The target is the ribosomal silencing factor RsfS from Lachnospiraceae.

Target sequence: MEKEESRKLAAIAVGALEDKLGRDIKVIEIDEISPLADYFVIATGRNVNQTDAMVEATMEAAEKAGFSPDHIEGHKNGNWTLIDFKGVVVHVFDEEARGFYDLDRIWKDGKQIEPDEL

Starting nanobody, numbered sequentially like the target: EVQLVESGGGQVETGGSLRLSCQASGSTSSIMLTAWFRQRPGKEREFVATIYIGTGLTTYGSSVKGRFTISRDNAKSTVYLQMNSLKPEDTAVYYCYAALLYGHSWGQGTQVTVSS

This is the structural model for those sequences.
Amino acid sequence: MEKEESRKLAAIAVGALEDKLGRDIKVIEIDEISPLADYFVIATGRNVNQTDAMVEATMEAAEKAGFSPDHIEGHKNGNWTLIDFKGVVVHVFDEEARGFYDLDRIWKDGKQIEPDEL
Amino acid sequence: EVQLVESGGGQVETGGSLRLSCQASGSTSSIMLTAWFRQRPGKEREFVATIYIGTGLTTYGSSVKGRFTISRDNAKSTVYLQMNSLKPEDTAVYYCYAALLYGHSWGQGTQVTVSS
Repeated sequence: MEKEESRKLAAIAVGALEDKLGRDIKVIEIDEISPLADYFVIATGRNVNQTDAMVEATMEAAEKAGFSPDHIEGHKNGNWTLIDFKGVVVHVFDEEARGFYDLDRIWKDGKQIEPDEL
Repeated sequence: EVQLVESGGGQVETGGSLRLSCQASGSTSSIMLTAWFRQRPGKEREFVATIYIGTGLTTYGSSVKGRFTISRDNAKSTVYLQMNSLKPEDTAVYYCYAALLYGHSWGQGTQVTVSS
């Protein structure tokens, strides 16, 4: 996936997550710290119903734009879902999981981008 | 429910190489990612590298990119860290970390010492 396509997909994912009232949405440019992906998109939902809706909206919006997920982990568990589109990896957490895994340390060397600057 | 055991640490000279292993046991199918962290003397624990178990996606800390390679052997439930071109500032205790669908686990750590 070309980086320009990855940026377009990241913007689509942010839009879908915002449409479902996702919280704490972060975009991290990771192409300098990962050989295969360009962006992480990270969001938080309040409960399993909201995280499910956020995941489904993201996949639907991506599919309409011609992007299919390569891999999905944790679908319908509610606490942590990972959607891998190759150039973009979307993480949807509930509030407890977002703070639990301390993933900000894992990703701190990436470049944080304001979602509206995509 | 997941136990992690690191191995492969030791002493090596500047410019040398080591390979660390992290073997997982227990409910290993619940692992979303495995990462290496390190704690240098007098410093906070810092991120080194991660691998997503299902996708194989990798990320690296900027201080180790190009020198370290994380990889996996899912049949053995093992994740490796190949460390090349080692420097004295790579001296640290290296910890394996697994983020699970419901929880996380840390290994006990393995010492890496890089001498001048």

Nothing here is measured: all structures and effects on binding are computed predictions.

## Trial 1: G54R+L101D

The binder's Gly54, in CDR2, grazes the target's His71 and Glu73, while Leu101, in CDR3, hydrogen-bonds through its backbone to the target's Asn79 and Tyr101. The predicted interaction is essentially unaffected by G54R+L101D, and the starting design remains the parent. Arg54 packs against Glu73 and Asp101 keeps only the Asn79 bond, so a gain and a loss may cancel.

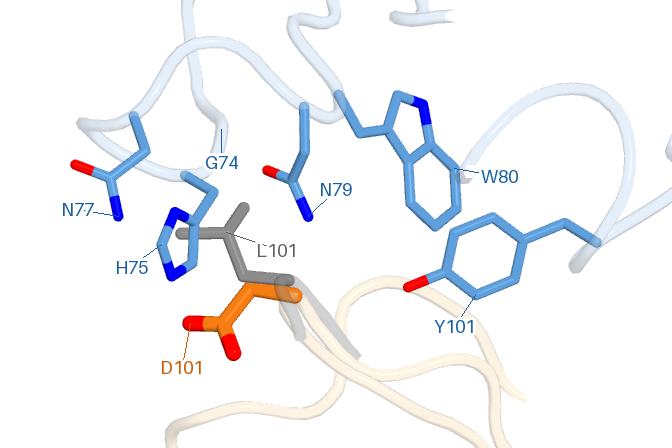
L101D near the target's Asn79 and Tyr101, with the old side chain gray, the new one orange and target residues blue. Throughout, dashed lines are the polar contacts of just the one model drawn; some don't hold up in repeat predictions, and the text doesn't count them.

## Trial 2: L33T

The binder's Leu33, in CDR1, rests on the target's Trp80. For L33T, the predicted outcome is a large loss of affinity. No reliable pose emerges; threonine is probably too short and polar to cover the indole ring.

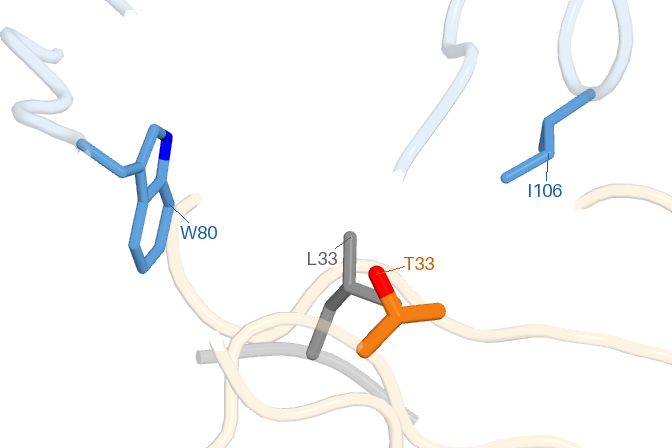
L33T with the target's Trp80 and Ile106.

## Trial 3: T59F

The binder's Thr59, in CDR2, contacts the target's Phe40. If T59F is made, binding is expected to weaken. The variant cannot be placed confidently, so contacts offer no explanation.

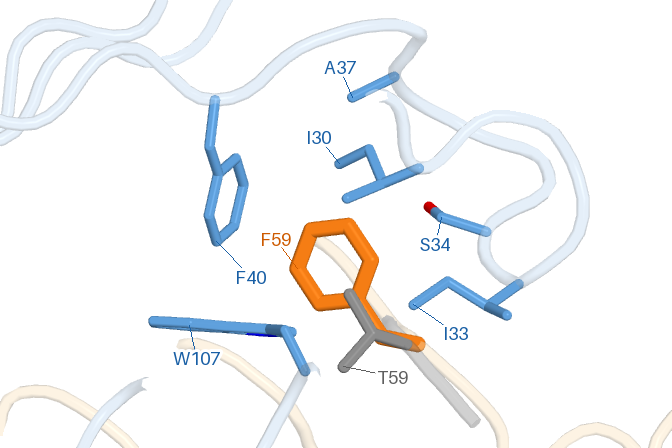
T59F with the target's Ile33, Phe40 and Trp107.

## Trial 4: Y52R

The binder's Tyr52, in CDR2, packs against the target's Phe40, Leu82 and His91, and hydrogen-bonds to His91. The modelled interaction suffers greatly with Y52R, leaving no dependable pose. A flexible, charged side chain probably suits this largely hydrophobic site poorly.

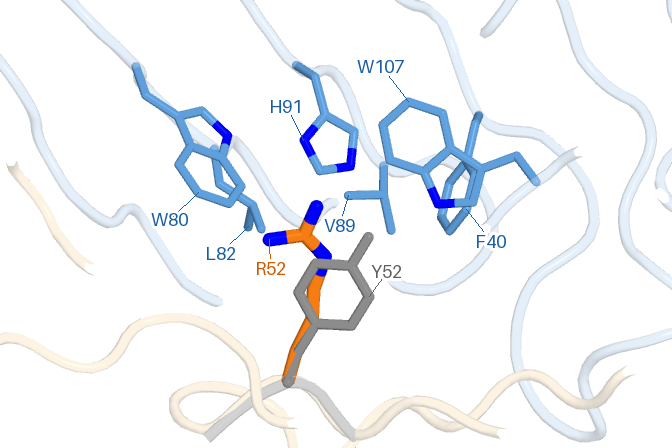
Y52R, overlaid on the parent's pose, with the target's Phe40, Leu82 and His91.

## Trial 5: T55D+Y97S

The binder's Thr55, in CDR2, lies against the target's His71 and Asp84; Tyr97, in CDR3, brushes the target's Tyr101 and Ile106. The prediction for T55D+Y97S is a steep loss of affinity, with no credible pose. Repulsion from Asp84 or removal of the aromatic ring could each be responsible.

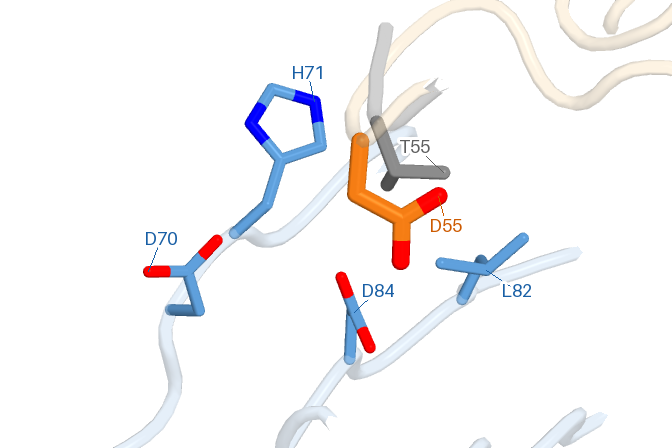
T55D, overlaid on the parent's pose, with the target's His71 and Asp84.

## Trial 6: L57A+L101I

The binder's Leu57, in CDR2, packs against the target's Leu36, Ala37 and Phe40, and Leu101 makes backbone bonds to the target's Asn79 and Tyr101. With L57A+L101I, the binder is expected to bind far worse, and its placement is uncertain. Alanine plausibly leaves a hydrophobic gap, although Ile101 may contribute.

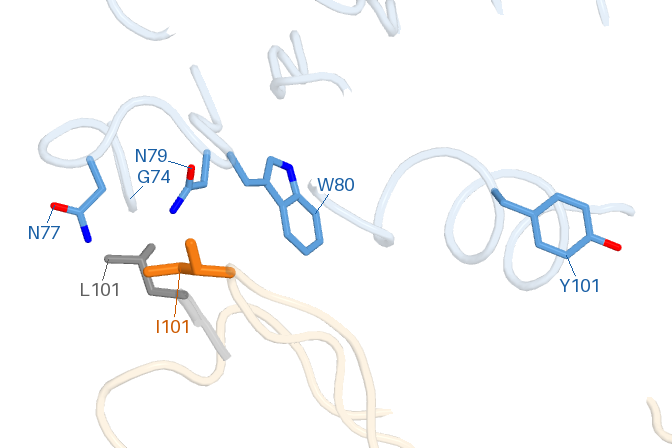
L101I with the target's Asn79, Trp80 and Tyr101.

## Trial 7: T58W

The binder's Thr58, in CDR2, forms a backbone hydrogen bond to the target's Ser34. The predicted interaction benefits from T58W, and this variant becomes the parent. Trp58 keeps the bond and adds packing on the target's Pro35, a likely source of the gain, since proline stacks well against aromatic rings. The binder's Tyr52 and Leu57 also reach the target's Trp107, while its framework residues Tyr60 and Ser62 lose backbone bonds.

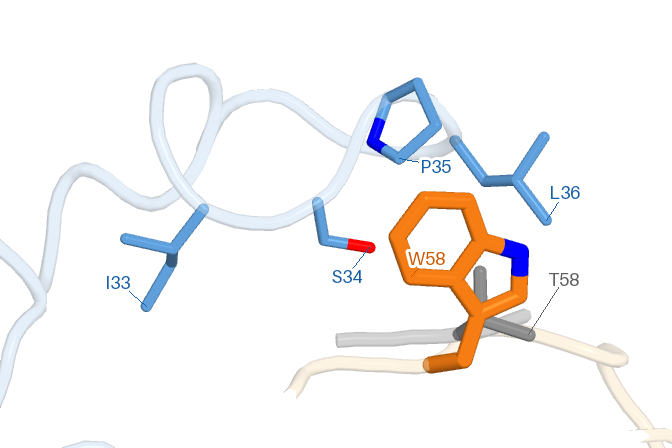
T58W with the target's Ser34, Pro35 and Leu36.

## Trial 8: T59F

In the new parent, Thr59 hydrogen-bonds to the backbone of the target's Ile33 and touches Trp107. For T59F, the computed affinity is about unchanged, and the parent stays. Phe59 packs among the target's Ile33, Phe40, Ile106 and Trp107, but the hydrogen bond goes, as does packing of the binder's Tyr52 and Leu57 on Trp107. These changes may balance, and the contrast with trial 3 suggests that Trp58 helps accommodate the ring.

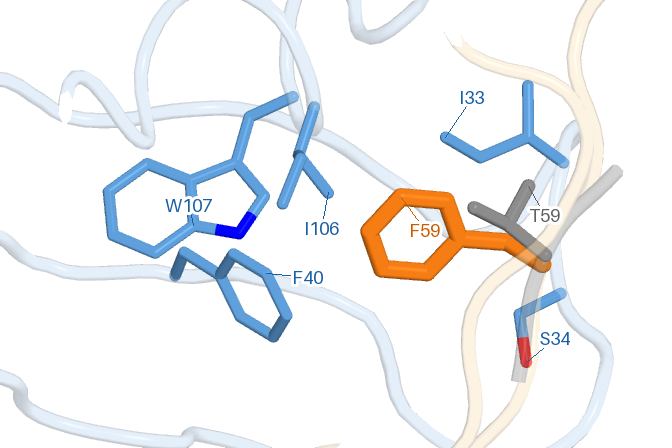
T59F with the target's Ile33, Phe40, Ile106 and Trp107.

## Trial 9: Y52F+L57P

The binder's Tyr52 now hydrogen-bonds to the target's His91 and Trp107, and Leu57 contacts the target's Ile30, Ala37, Phe40 and Trp107. If Y52F+L57P is made, predicted binding is much worse, without a trustworthy pose. Phenylalanine lacks the bonding hydroxyl and proline may distort CDR2, but their effects cannot be separated.

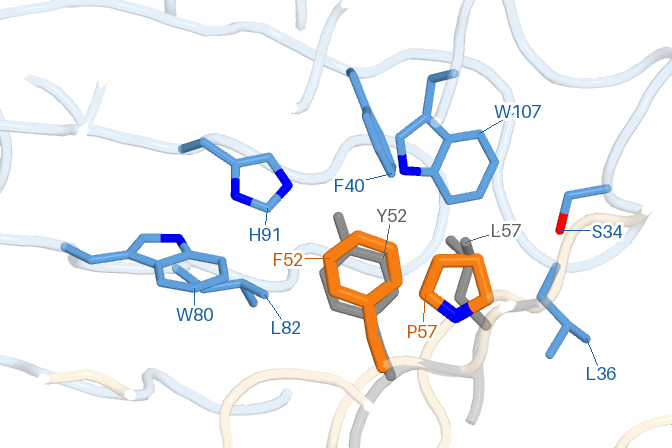
Y52F+L57P, overlaid on the parent's pose, with the target's Phe40, His91 and Trp107.

## Trial 10: T55D+L57I

The binder's Thr55 adjoins the target's His71 and Asp84, and Leu57 covers the patch around the target's Phe40. The modelled interaction suffers severely with T55D+L57I, and no pose is convincing. As in trial 5, an aspartate near Asp84 is suspect, though isoleucine's branching could also disturb packing.

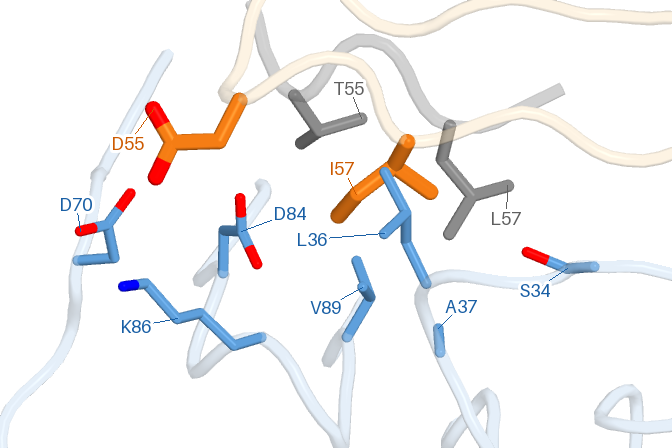
T55D+L57I with the target's Leu36, Ala37 and Asp84.

## Trial 11: A99Y

The binder's Ala99, in CDR3, sits against the target's Trp80 and Tyr101. The predicted outcome of A99Y is a large drop in affinity. No reliable complex is obtained, probably because a space suited to a methyl group cannot hold a phenol ring.

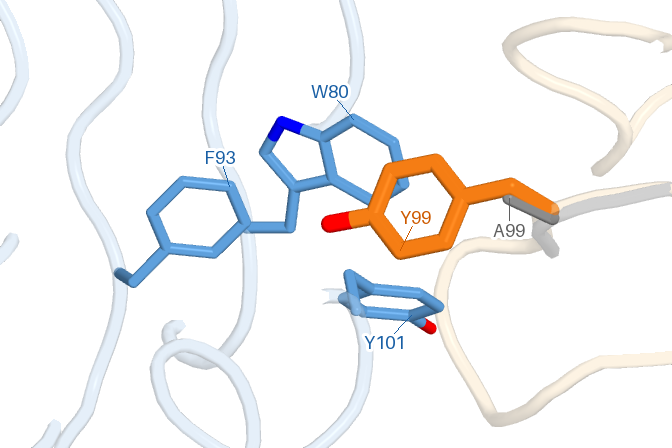
A99Y, overlaid on the parent's pose, with the target's Trp80, Phe93 and Tyr101.

## Trial 12: Y52N

The binder's Tyr52 touches the target's Phe40, Leu82, His91 and Trp107, hydrogen-bonding to the last two. With Y52N, binding is expected to be far weaker, and the pose is unresolved. Asparagine can form hydrogen bonds, but presumably lacks the ring's reach and hydrophobic surface.

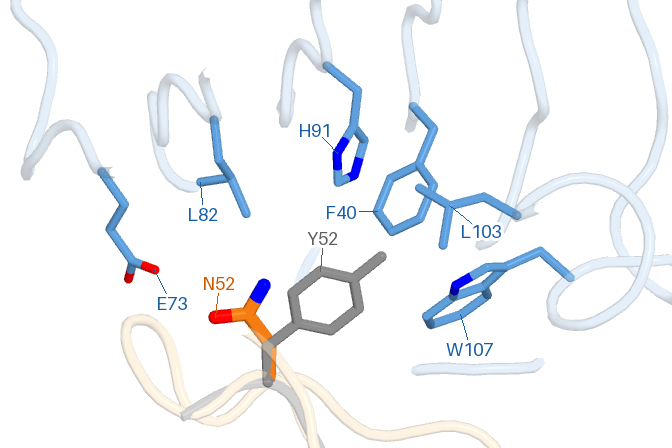
Y52N, overlaid on the parent's pose, with the target's Phe40, Leu82, His91 and Trp107.

## Trial 13: L57Y+L100S

The binder's Leu57 occupies the patch around the target's Phe40, while Leu100, in CDR3, bonds through its backbone to the target's Tyr101. The predicted interaction suffers heavily with L57Y+L100S, yielding no dependable pose. Tyrosine may crowd the patch, or serine may unsettle CDR3.

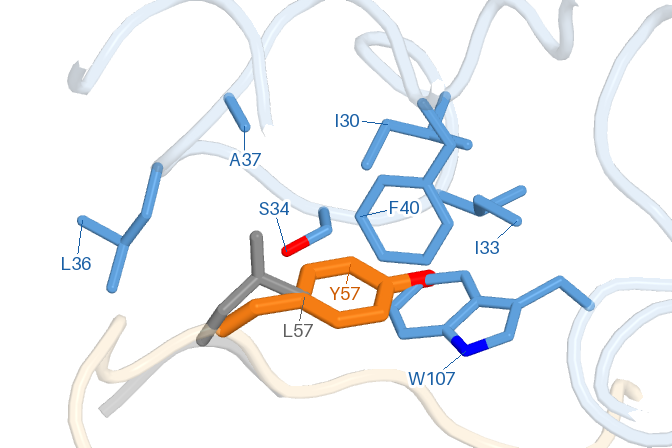
L57Y, overlaid on the parent's pose, with the target's Ile30, Ala37, Phe40 and Trp107.

## Trial 14: Y52I+L101A

The binder's Tyr52 bonds to the target's His91 and Trp107; Leu101 touches the target's Gly74 and makes backbone bonds to Asn79 and Tyr101. For Y52I+L101A, a large loss of affinity is predicted. Ile52 still packs against Phe40, Leu82 and Trp107 but loses His91 and both hydrogen bonds, while Ala101 only skims the target. Hydrophobic packing alone seems insufficient at position 52, although either substitution could account for the loss.

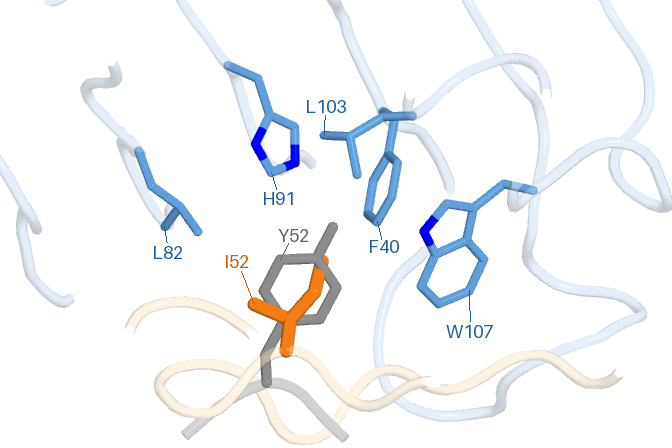
Y52I with the target's Phe40, Leu82, His91 and Trp107.

## Trial 15: L100Y+G103M

The binder's Leu100 and Gly103, both in CDR3, make backbone hydrogen bonds to the target's Tyr101. If L100Y+G103M is made, the binder is predicted to bind better, and both substitutions enter the parent. Tyr100 keeps its bond, whereas Met103 only grazes the target's Phe100 and Tyr101. The binder's Tyr102 takes over the Asn79 bond from Leu101, and its Phe37 gains contact with the target's Ile106. The benefit may therefore be indirect, through a resettled loop, and cannot be assigned to either substitution here.

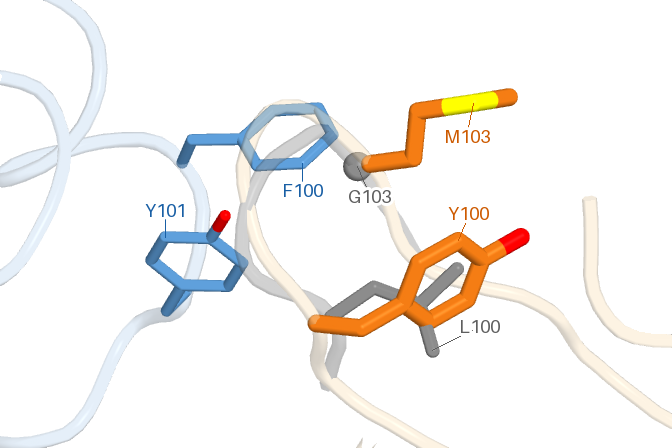
L100Y+G103M with the target's Phe100 and Tyr101.

## Trial 16: Y52K+M103P

The binder's Tyr52 retains its packing and its bonds to the target's His91 and Trp107, while Met103 lightly touches the target's Phe100 and Tyr101. The computed interaction suffers greatly with Y52K+M103P, and no credible pose remains. Lysine probably shares arginine's mismatch with this site, and proline may also strain CDR3.

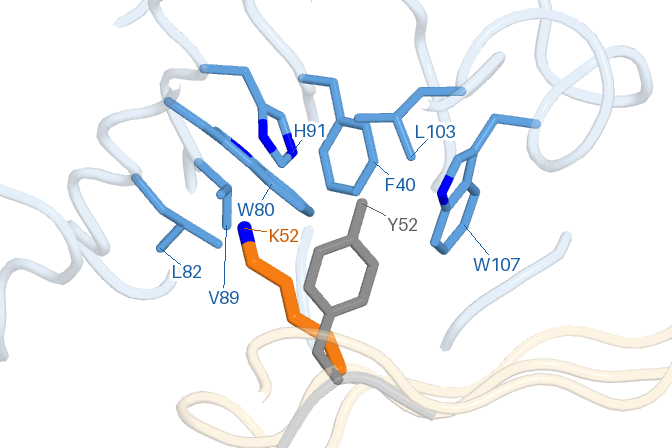
Y52K, overlaid on the parent's pose, with the target's Phe40, Leu82, His91 and Trp107.

## Trial 17: T50K+T55H

In CDR2, the binder's Thr50 contacts the target's Ile106, and Thr55 contacts the target's His71 and Asp84. The predicted outcome of T50K+T55H is a sharp loss of affinity, with uncertain placement. Lysine would bring charge against a hydrophobic residue, and histidine may be too bulky; either could be the cause.

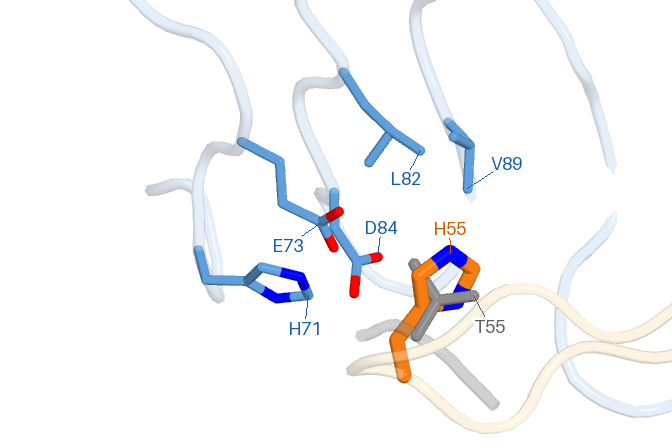
T55H, overlaid on the parent's pose, with the target's His71 and Asp84.

## Trial 18: T59F+M103G

The binder's Thr59 bonds to the backbone of the target's Ile33 and touches Trp107, while Met103 makes only glancing contact. With T59F+M103G, binding is expected to improve, and this variant becomes the parent. Phe59 packs among the target's Ile33, Phe40, Ile106 and Trp107, the binder's Trp58 extends to the target's Leu36, and the restored Gly103 remains peripheral. Filling this hydrophobic site plausibly helps, but neither substitution is isolated. The variant differs from that of trial 8 only by Tyr100, suggesting that this tyrosine contributes.

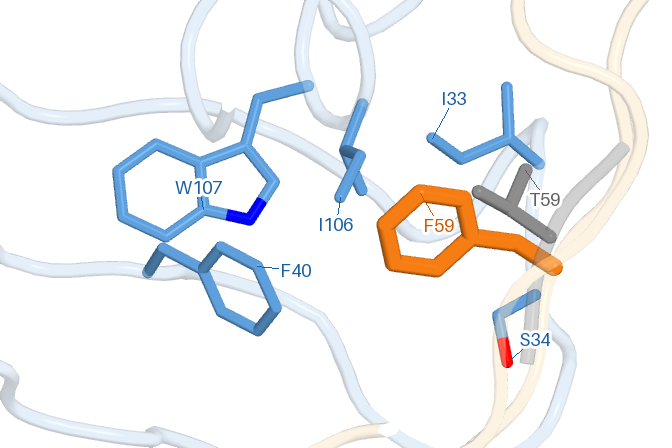
T59F with the target's Ile33, Phe40, Ile106 and Trp107.

## Trial 19: W58L

The binder's Trp58 bonds through its backbone to the target's Ser34 and covers Pro35 and Leu36. The predicted interaction suffers greatly with W58L. Leu58 keeps the bond and Pro35 but loses Leu36, and the binder's Phe37 and Tyr97 lose their packing on the target's Ile106. The broad indole may help seat the whole binder.

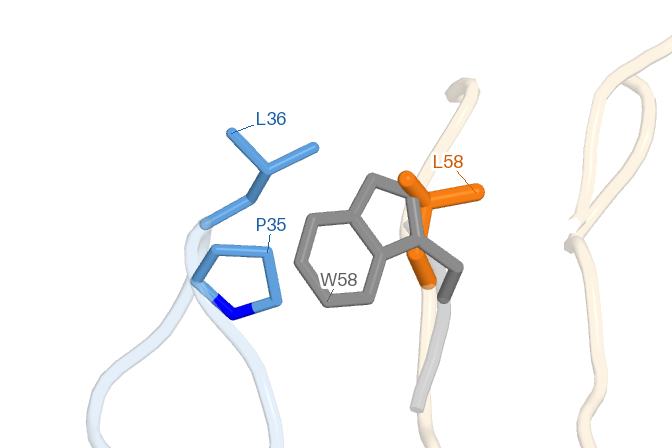
W58L with the target's Pro35 and Leu36.

## What the predictions favor

The best design comes from trial 18. It carries T58W+T59F+L100Y and is predicted to bind far better than the start, with a confidently modelled interface.

Final sequence: EVQLVESGGGQVETGGSLRLSCQASGSTSSIMLTAWFRQRPGKEREFVATIYIGTGLWFYGSSVKGRFTISRDNAKSTVYLQMNSLKPEDTAVYYCYAAYLYGHSWGQGTQVTVSS

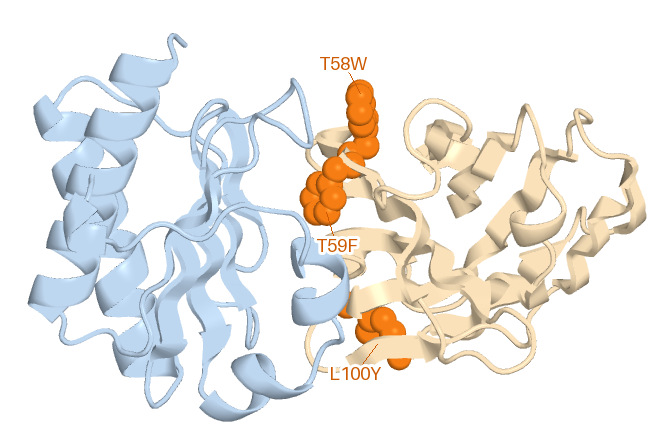
The final complex, with the target pale blue, the binder pale orange and side chains differing from the start as orange spheres.

The predictions favor an aromatic CDR2. The binder's Tyr52 supplies a ring against the target's Phe40 and Leu82 and hydrogen bonds to His91 and Trp107, while Trp58 covers the target's Pro35 and Leu36. Phe59 fills the site beside the target's Ile106, but is favored only in the design that also has Trp58 and Tyr100. Around the target's Trp80 and Tyr101, the binder appears to need a hydrophobic Leu33, a small Ala99 and backbone hydrogen bonds from CDR3.

The predictions disfavor charged or short side chains at binder position 52, threonine at 33, leucine at 58 and bulk at 99. Thr50, Thr55 and Leu57 are also best retained, particularly avoiding an acid beside the target's Asp84, although that evidence comes only from paired substitutions.